# A nanobody against the HicA toxin

A lysine near the end of HicA, the toxin of an Actinomycetes toxin-antitoxin system, reached into the face of the starting nanobody. Around it lay the acidic end of a helix and a proline-bearing loop.

Target sequence: MPPRHPNKEIREVLKEAEEQGWRVEPPKGRYWSIWCPCEDRHKSTIKISPSNPNYVRELRKKLNRETCWKEVS

Starting nanobody: QVQLQESGGGLVQAGGSLRLSCKASGIILSTYATTWYRQAPGKERELVALIGLSGTARTVDSVKGRFTISRDNVQNTVYLEMNNLKPEDTAVYYCNAANYYDRGNYWGQGTQVTVSS

This is the structural model for those sequences.
Amino acid sequence: MPPRHPNKEIREVLKEAEEQGWRVEPPKGRYWSIWCPCEDRHKSTIKISPSNPNYVRELRKKLNRETCWKEVS
Amino acid sequence: QVQLQESGGGLVQAGGSLRLSCKASGIILSTYATTWYRQAPGKERELVALIGLSGTARTVDSVKGRFTISRDNVQNTVYLEMNNLKPEDTAVYYCNAANYYDRGNYWGQGTQVTVSS
């Protein structure tokens, strides 16, 4: 597979979080923290610079499975 | 007190069009992410469309090109324009407004859309 730009994909996830009303906390160390607006107030962490090319795909699956994430498109 | 009120549903023949409205009171929708969901009998509720805090509109693939979400900030209302309706679009449609910072996650009561073949 050709190389991807994982930092661009991470920025896209963070923008989607803001757009759907999540709290996006500035990174502390090597992770972003995001908090969902649902009553359970789910927290997720997101690597700043993942090395795994499948990281974002698996992150989106985890968000959709474990939180109130709204996966559109 | 926060209320979301959906309207505009009804019975329509296949190929027809409807526009749903989600009018809010007690909050300003432009500070919330607003989402349309739908639920058919015996099925799980599914996401249809989202308009984000910045006004960016997105739809799921199954309705792309047929449905459009928009927001009118003066009327404090979010719309779902539905064109080329199909029997599989038959469902109760719900709007949701969410924002972490207001601790807000609000739902309307739903409006029925029925598409006859």

The structures were modeled, so every effect on binding is a prediction, not a measurement. Numbering is sequential along each chain, and residues are the nanobody's unless assigned to HicA. Each variant was built from, and compared with, the best design so far.

## 1. Positions 33 and 101

Changing alanine 33 to threonine (CDR1) and tyrosine 101 to isoleucine (CDR3) made binding far less likely, by the model. Ala33 had rested against HicA's Gln20, and Tyr101 against its Arg23. The variant could not be placed reliably; a branched threonine may have crowded Gln20.

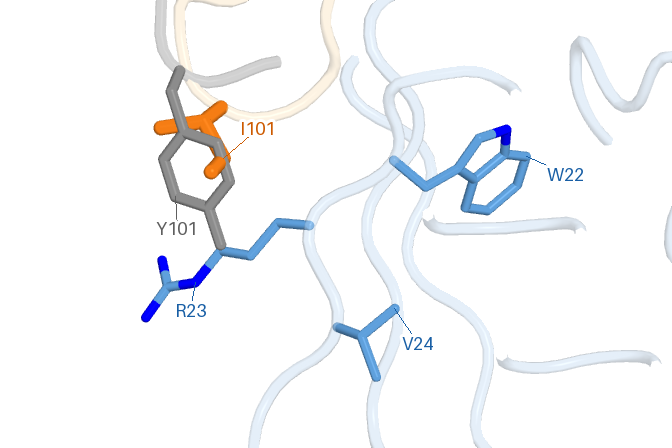
Tyrosine 101 (gray) to isoleucine (orange), overlaid on the earlier pose, with HicA's Trp22, Arg23 and Val24 (blue). The close-ups each come from a single predicted structure, whose polar contacts are dashed; only those that persist from model to model count as bonds in the text.

## 2. Positions 58 and 100

With arginine 58 to glycine (CDR2) and tyrosine 100 to leucine (CDR3), a weaker binder was expected. Glycine gave up a salt bridge to HicA's Glu16 and a hydrogen bond to its Val72 backbone. Leucine kept the backbone bond to HicA's Gly21 and contact with Arg23, Trp35 and Pro37, but lost Trp22 and Arg41. New contacts elsewhere apparently did not compensate.

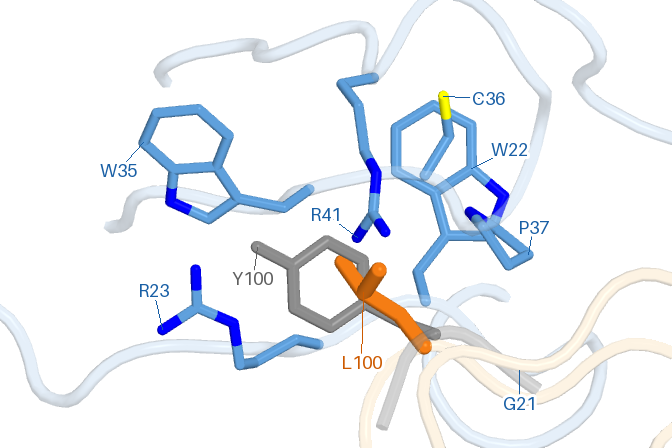
Tyrosine 100 to leucine, with HicA's Gly21, Arg23, Trp35 and Pro37.

## 3. Positions 99 and 100

Two CDR3 substitutions, asparagine 99 to isoleucine and tyrosine 100 to isoleucine, gave a much weaker expected binder. Asn99 had only grazed HicA, whereas Tyr100 had lain against its Arg23 and Trp35. No dependable complex emerged, perhaps because isoleucine could not replace that flat ring.

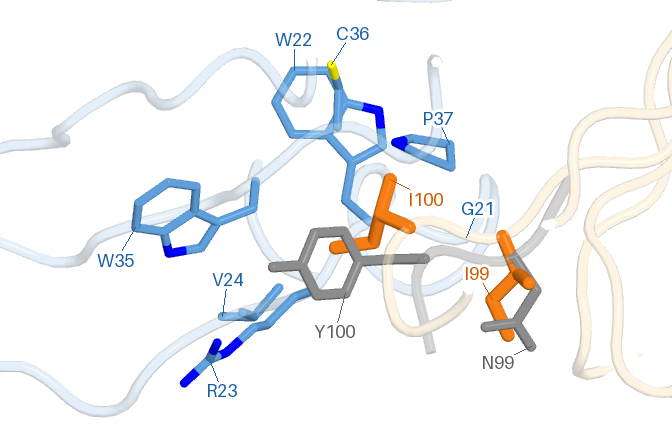
Isoleucines replacing Asn99 and Tyr100, overlaid on the earlier pose near HicA's Gly21, Arg23 and Trp35.

## 4. Positions 53 and 105

Leucine 53 to isoleucine (CDR2) with asparagine 105 to glutamate (CDR3) was expected to give a stronger binder. Position 53 kept its backbone hydrogen bonds to HicA's Glu19. Glu105 touched HicA's Cys38 more lightly than asparagine had, while Tyr100 gained a backbone bond to its Arg41. Neither substitution could be credited alone; both were carried forward.

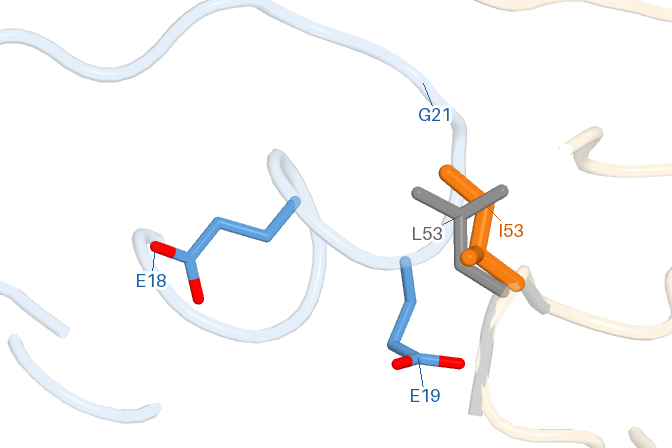
Leucine 53 to isoleucine, beside HicA's Glu18, Glu19 and Gly21.

## 5. Positions 52 and 53

The model rated glycine 52 to aspartate with isoleucine 53 to leucine, both in CDR2, far less likely to bind. The placement became uncertain. Leucine had already been accommodated at 53, so suspicion fell on aspartate, which added bulk and negative charge where glycine had skimmed HicA's Glu19.

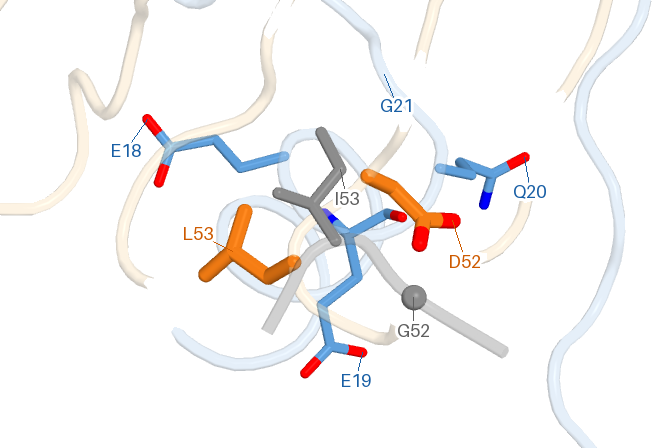
Glycine 52 to aspartate and isoleucine 53 to leucine, near HicA's Glu19 and Gln20.

## 6. Positions 50 and 103

A far weaker binder was expected from leucine 50 to histidine (CDR2) and arginine 103 to asparagine (CDR3). Leu50 had leaned on HicA's Lys70, while Arg103 had brushed its Arg41. No reliable arrangement was found. A polar ring may have suited the lysine's hydrocarbon stem poorly.

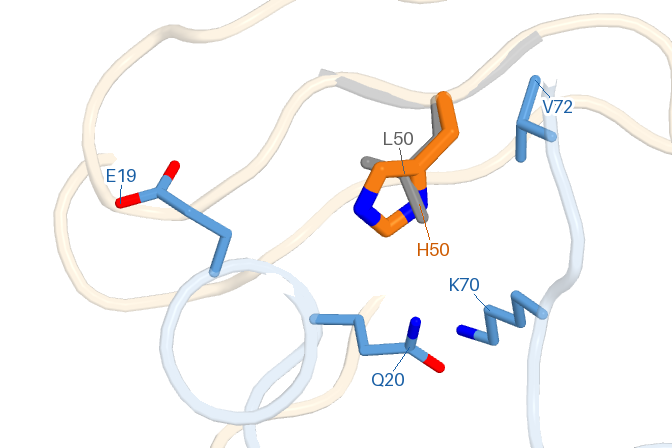
Leucine 50 to histidine, overlaid on the earlier pose near HicA's Lys70 and Val72.

## 7. Positions 35 and 98

Threonine 35 to arginine (CDR1) and alanine 98 to proline (CDR3) sharply lowered the modeled likelihood of binding. Thr35 had hydrogen-bonded to HicA's Lys70, and Ala98 had met its Pro37. The complex was poorly defined. Arginine may have repelled the lysine, or proline may have distorted the loop.

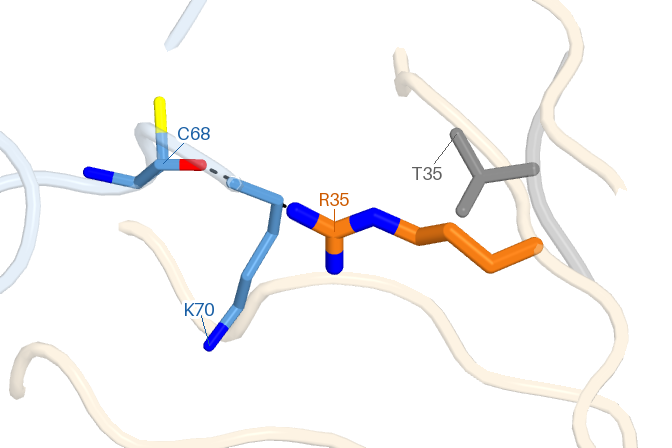
Threonine 35 to arginine, with HicA's Cys68 and Lys70.

## 8. Positions 59 and 104

The variant carrying threonine 59 to glutamate (CDR2) and glycine 104 to lysine (CDR3) was more likely to bind, by the model. Position 59 remained peripheral. Where glycine had hardly reached HicA, Lys104 made a backbone hydrogen bond with its Pro37 and lay against Glu39, plausibly a welcoming neighbor for a positive side chain. Asp61 gained contact with HicA's Ser73, although Tyr100 lost its Trp22, Pro37 and Arg41 contacts. Both substitutions were kept.

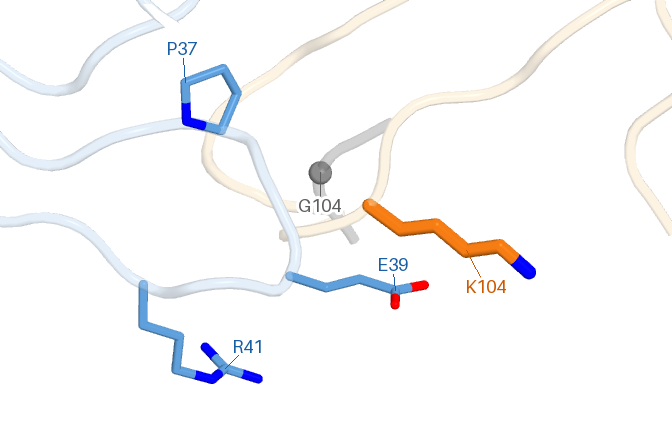
Glycine 104 to lysine, with HicA's Pro37, Glu39 and Arg41.

## 9. Positions 56 and 103

Threonine 56 to arginine (CDR2) plus arginine 103 to glutamine (CDR3) yielded a much weaker expected binder. Like threonine, Arg56 only skirted HicA's Glu19. Glutamine removed a like-charge pairing with HicA's Arg41 but lost hydrogen bonds to the backbone of its Cys36 and Glu39. Those bonds may have outweighed the repulsion.

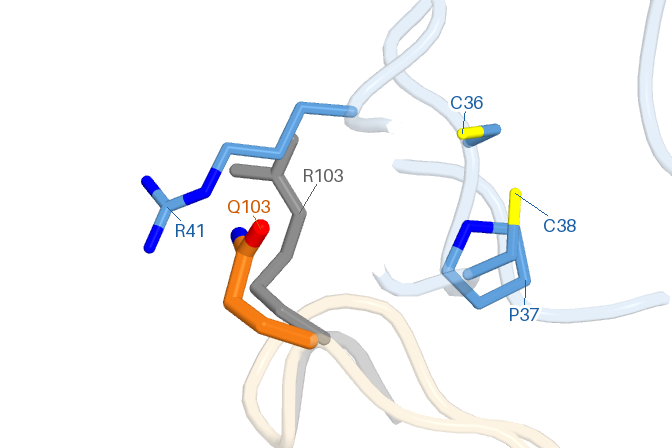
Arginine 103 to glutamine, with HicA's Cys36, Pro37, Cys38 and Arg41.

## 10. Positions 58 and 96

Binding was far less likely, by the model, after arginine 58 to tryptophan (CDR2) and asparagine 96 to isoleucine (CDR3). No trustworthy placement remained. Tryptophan could not reproduce the salt bridge to HicA's Glu16, nor isoleucine the hydrogen bond to its Lys70, so either loss could have been responsible.

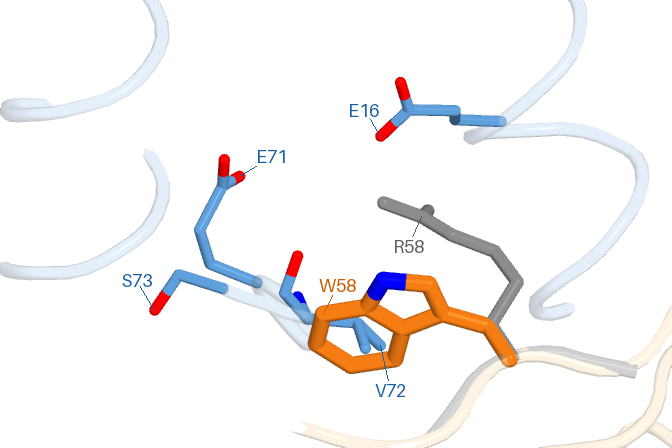
Arginine 58 to tryptophan, overlaid on the earlier pose near HicA's Glu16 and Val72.

## 11. Positions 35 and 56

Combining threonine 35 to serine (CDR1) with threonine 56 to glutamate (CDR2) was expected to make a weaker binder. Ser35 hydrogen-bonded to HicA's Lys70, which threonine by then only grazed. Glu56 formed a salt bridge with HicA's Lys15 but approached its like-charged Glu19. That repulsion, with Arg58's lost bond to HicA's Val72, may have outweighed the gains.

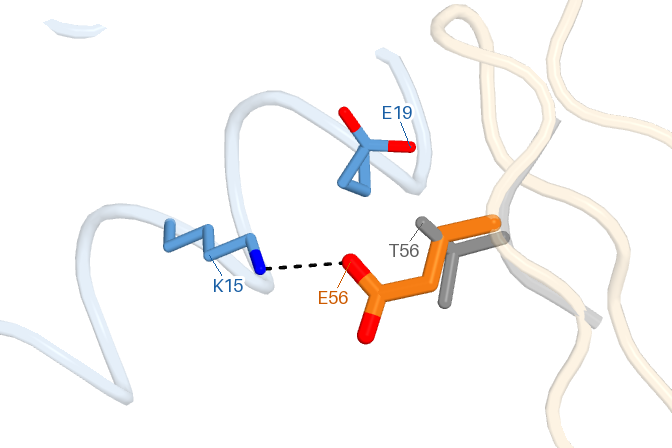
Threonine 56 to glutamate, with HicA's Lys15 and Glu19.

## 12. Positions 28 and 101

Isoleucine 28 to proline (CDR1) and tyrosine 101 to serine (CDR3) produced a stronger expected binder. Neither position touched HicA consistently before or after, Tyr101 having lost its earlier contact. The contacts therefore did not explain the result, though loop shape may have contributed. Both substitutions were retained.

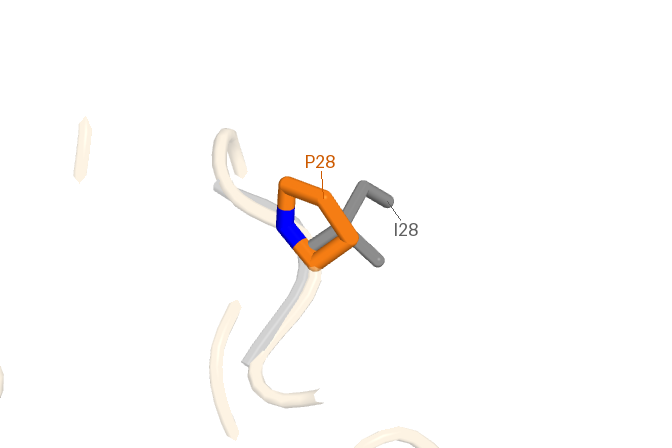
Isoleucine 28 to proline, with no HicA residue close enough to draw.

## 13. Positions 52 and 58

In CDR2, glycine 52 to aspartate with arginine 58 to glutamine left the nanobody far less likely to bind, by the model. Its position on HicA was unresolved. Adding an acid beside HicA's Glu19 while removing the partner of its Glu16 probably made the loop a poor match for this helix.

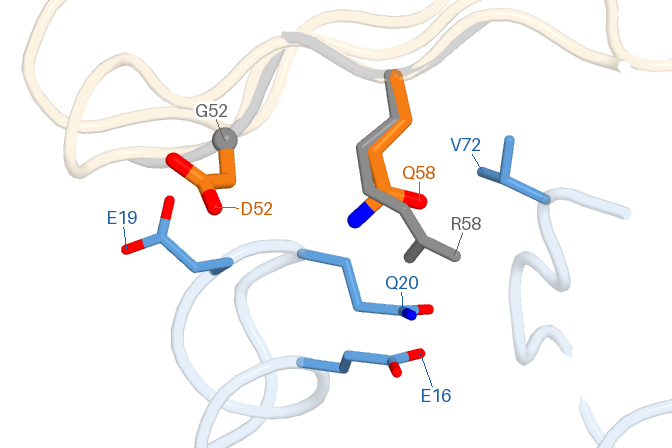
Glycine 52 to aspartate and arginine 58 to glutamine, overlaid on the earlier pose near HicA's Glu16 and Glu19.

## 14. Positions 52 and 54

The expected result of glycine 52 to alanine and serine 54 to glycine, both in CDR2, was a weaker binder. Alanine pressed against HicA's Glu19, but Ser54's hydrogen bonds to that glutamate vanished, as did one from Ile53. Arg58 switched its salt bridge from HicA's Glu16 to Glu19. The added methyl seemed poor compensation for the disrupted network.

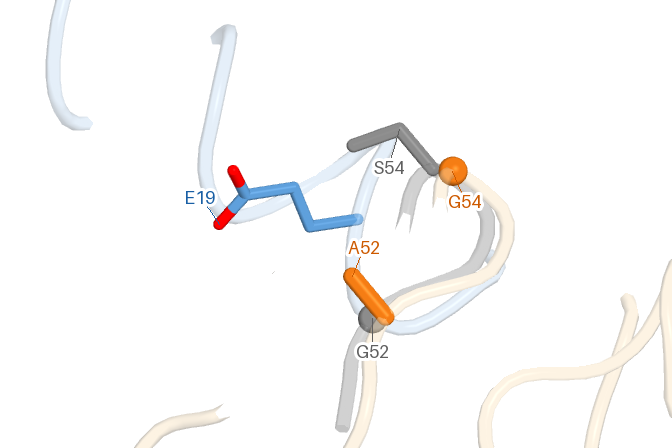
Glycine 52 to alanine and serine 54 to glycine, beside HicA's Glu19.

## 15. Positions 33 and 105

Alanine 33 to asparagine (CDR1) together with glutamate 105 to phenylalanine (CDR3) made a far weaker expected binder. The model found no convincing complex. Glu105 had by then acquired a salt bridge to HicA's Lys70, which phenylalanine could not form, and asparagine may have been too large beside HicA's Gln20.

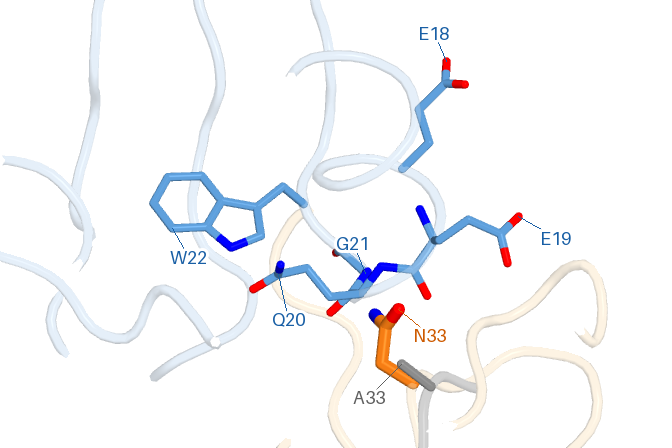
Alanine 33 to asparagine, overlaid on the earlier pose near HicA's Glu19, Gln20 and Gly21.

## 16. Positions 58 and 100

By the model, arginine 58 to methionine (CDR2) with tyrosine 100 to aspartate (CDR3) was much less likely to bind. The orientation became unreliable. Methionine offered length but no charge for HicA's Glu16, and aspartate lacked a broad surface to cover its Arg23 and Trp35.

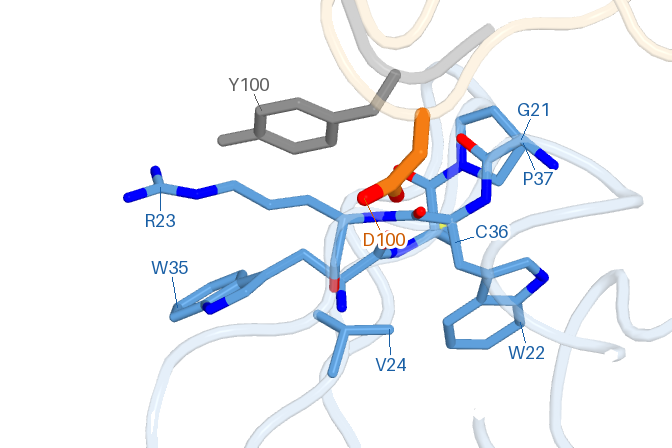
Tyrosine 100 to aspartate, overlaid on the earlier pose near HicA's Arg23 and Trp35.

## 17. Positions 53 and 58

The CDR2 pair isoleucine 53 to threonine and arginine 58 to proline was expected to be a much weaker binder. No firm placement emerged. Threonine could in principle have kept the backbone bonds to HicA's Glu19, whereas proline could not pair with its Glu16 and may have bent the strand.

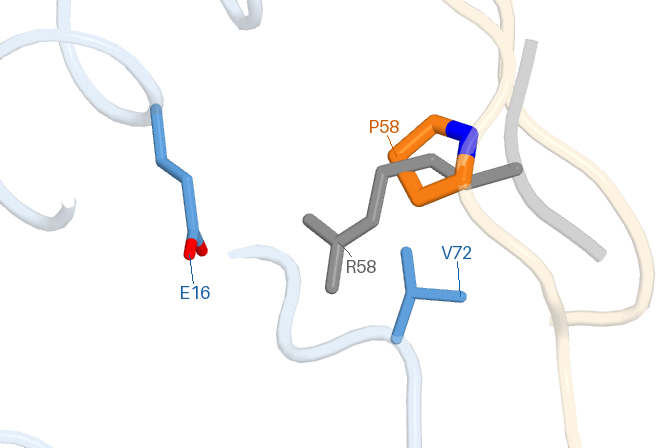
Arginine 58 to proline, overlaid on the earlier pose near HicA's Glu16 and Val72.

## 18. Positions 52 and 100

After glycine 52 to arginine (CDR2) and tyrosine 100 to methionine (CDR3), the modeled chance of binding fell steeply. The interface could not be defined. Despite complementing HicA's Glu19 in charge, arginine may have lacked room, while methionine removed the ring lying against HicA's Arg23 and Trp35.

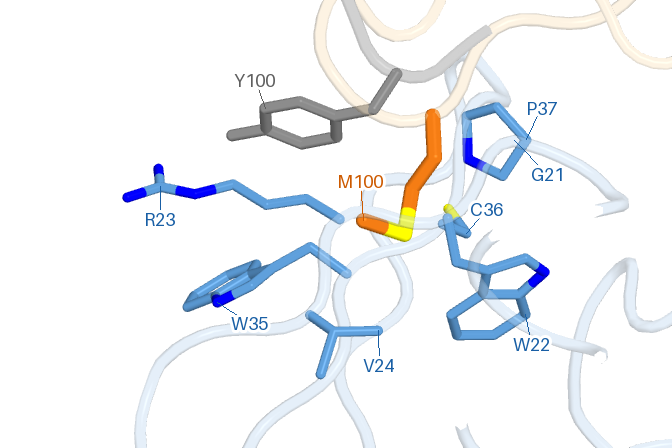
Tyrosine 100 to methionine, overlaid on the earlier pose near HicA's Gly21, Arg23 and Trp35.

## 19. Positions 54 and 103

Serine 54 to tyrosine (CDR2) with arginine 103 to glutamine (CDR3) was expected to be a far weaker binder. The model could not settle on a complex. Tyrosine probably could not hold its hydroxyl where serine had bonded to HicA's Glu19, and relieving the like-charge pairing with HicA's Arg41 brought no evident rescue.

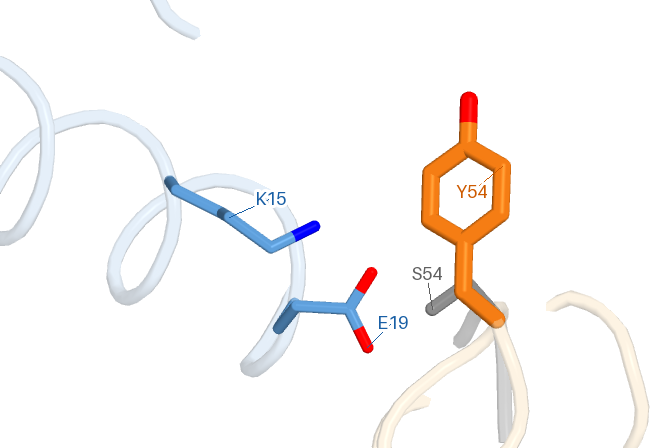
Serine 54 to tyrosine, overlaid on the earlier pose near HicA's Lys15 and Glu19.

## The final design

The best design was variant 12, carrying Pro28, Ile53, Glu59, Ser101, Lys104 and Glu105. Its interface was modeled confidently, and it was expected to be a far stronger binder than the starting nanobody.

Final sequence: QVQLQESGGGLVQAGGSLRLSCKASGIPLSTYATTWYRQAPGKERELVALIGISGTAREVDSVKGRFTISRDNVQNTVYLEMNNLKPEDTAVYYCNAANYSDRKEYWGQGTQVTVSS

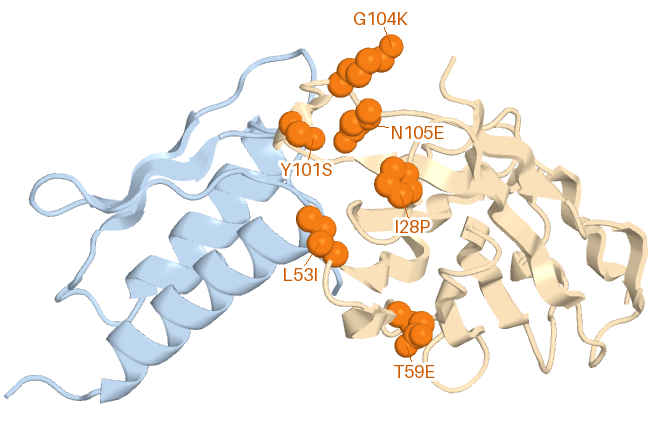
The final complex, with HicA in pale blue, the nanobody in pale orange and the substituted side chains as orange spheres.

## What the target asked of a binder

Because substitutions came in pairs, preferences at single positions remained inferences. Around HicA's Lys70, the predictions favored hydrophobic Leu47 and Leu50, compact polar Thr35 and Asn96, and acidic Glu105. Along HicA's helix, they favored Arg58 for Glu16, the Ile53 backbone and Ser54 hydroxyl for Glu19, and minimal side chains at 33 and 52.

In CDR3, they favored aromatic Tyr100 against HicA's Arg23 and Trp35, small Ala98 against its Pro37, and Lys104 beside its Glu39. Arg103 was worth keeping despite its positive neighbor.

The predictions argued against replacing Arg58 or Tyr100, enlarging positions 33, 52 or 54, and placing acids near HicA's Glu19 or a positive charge beside its Lys70.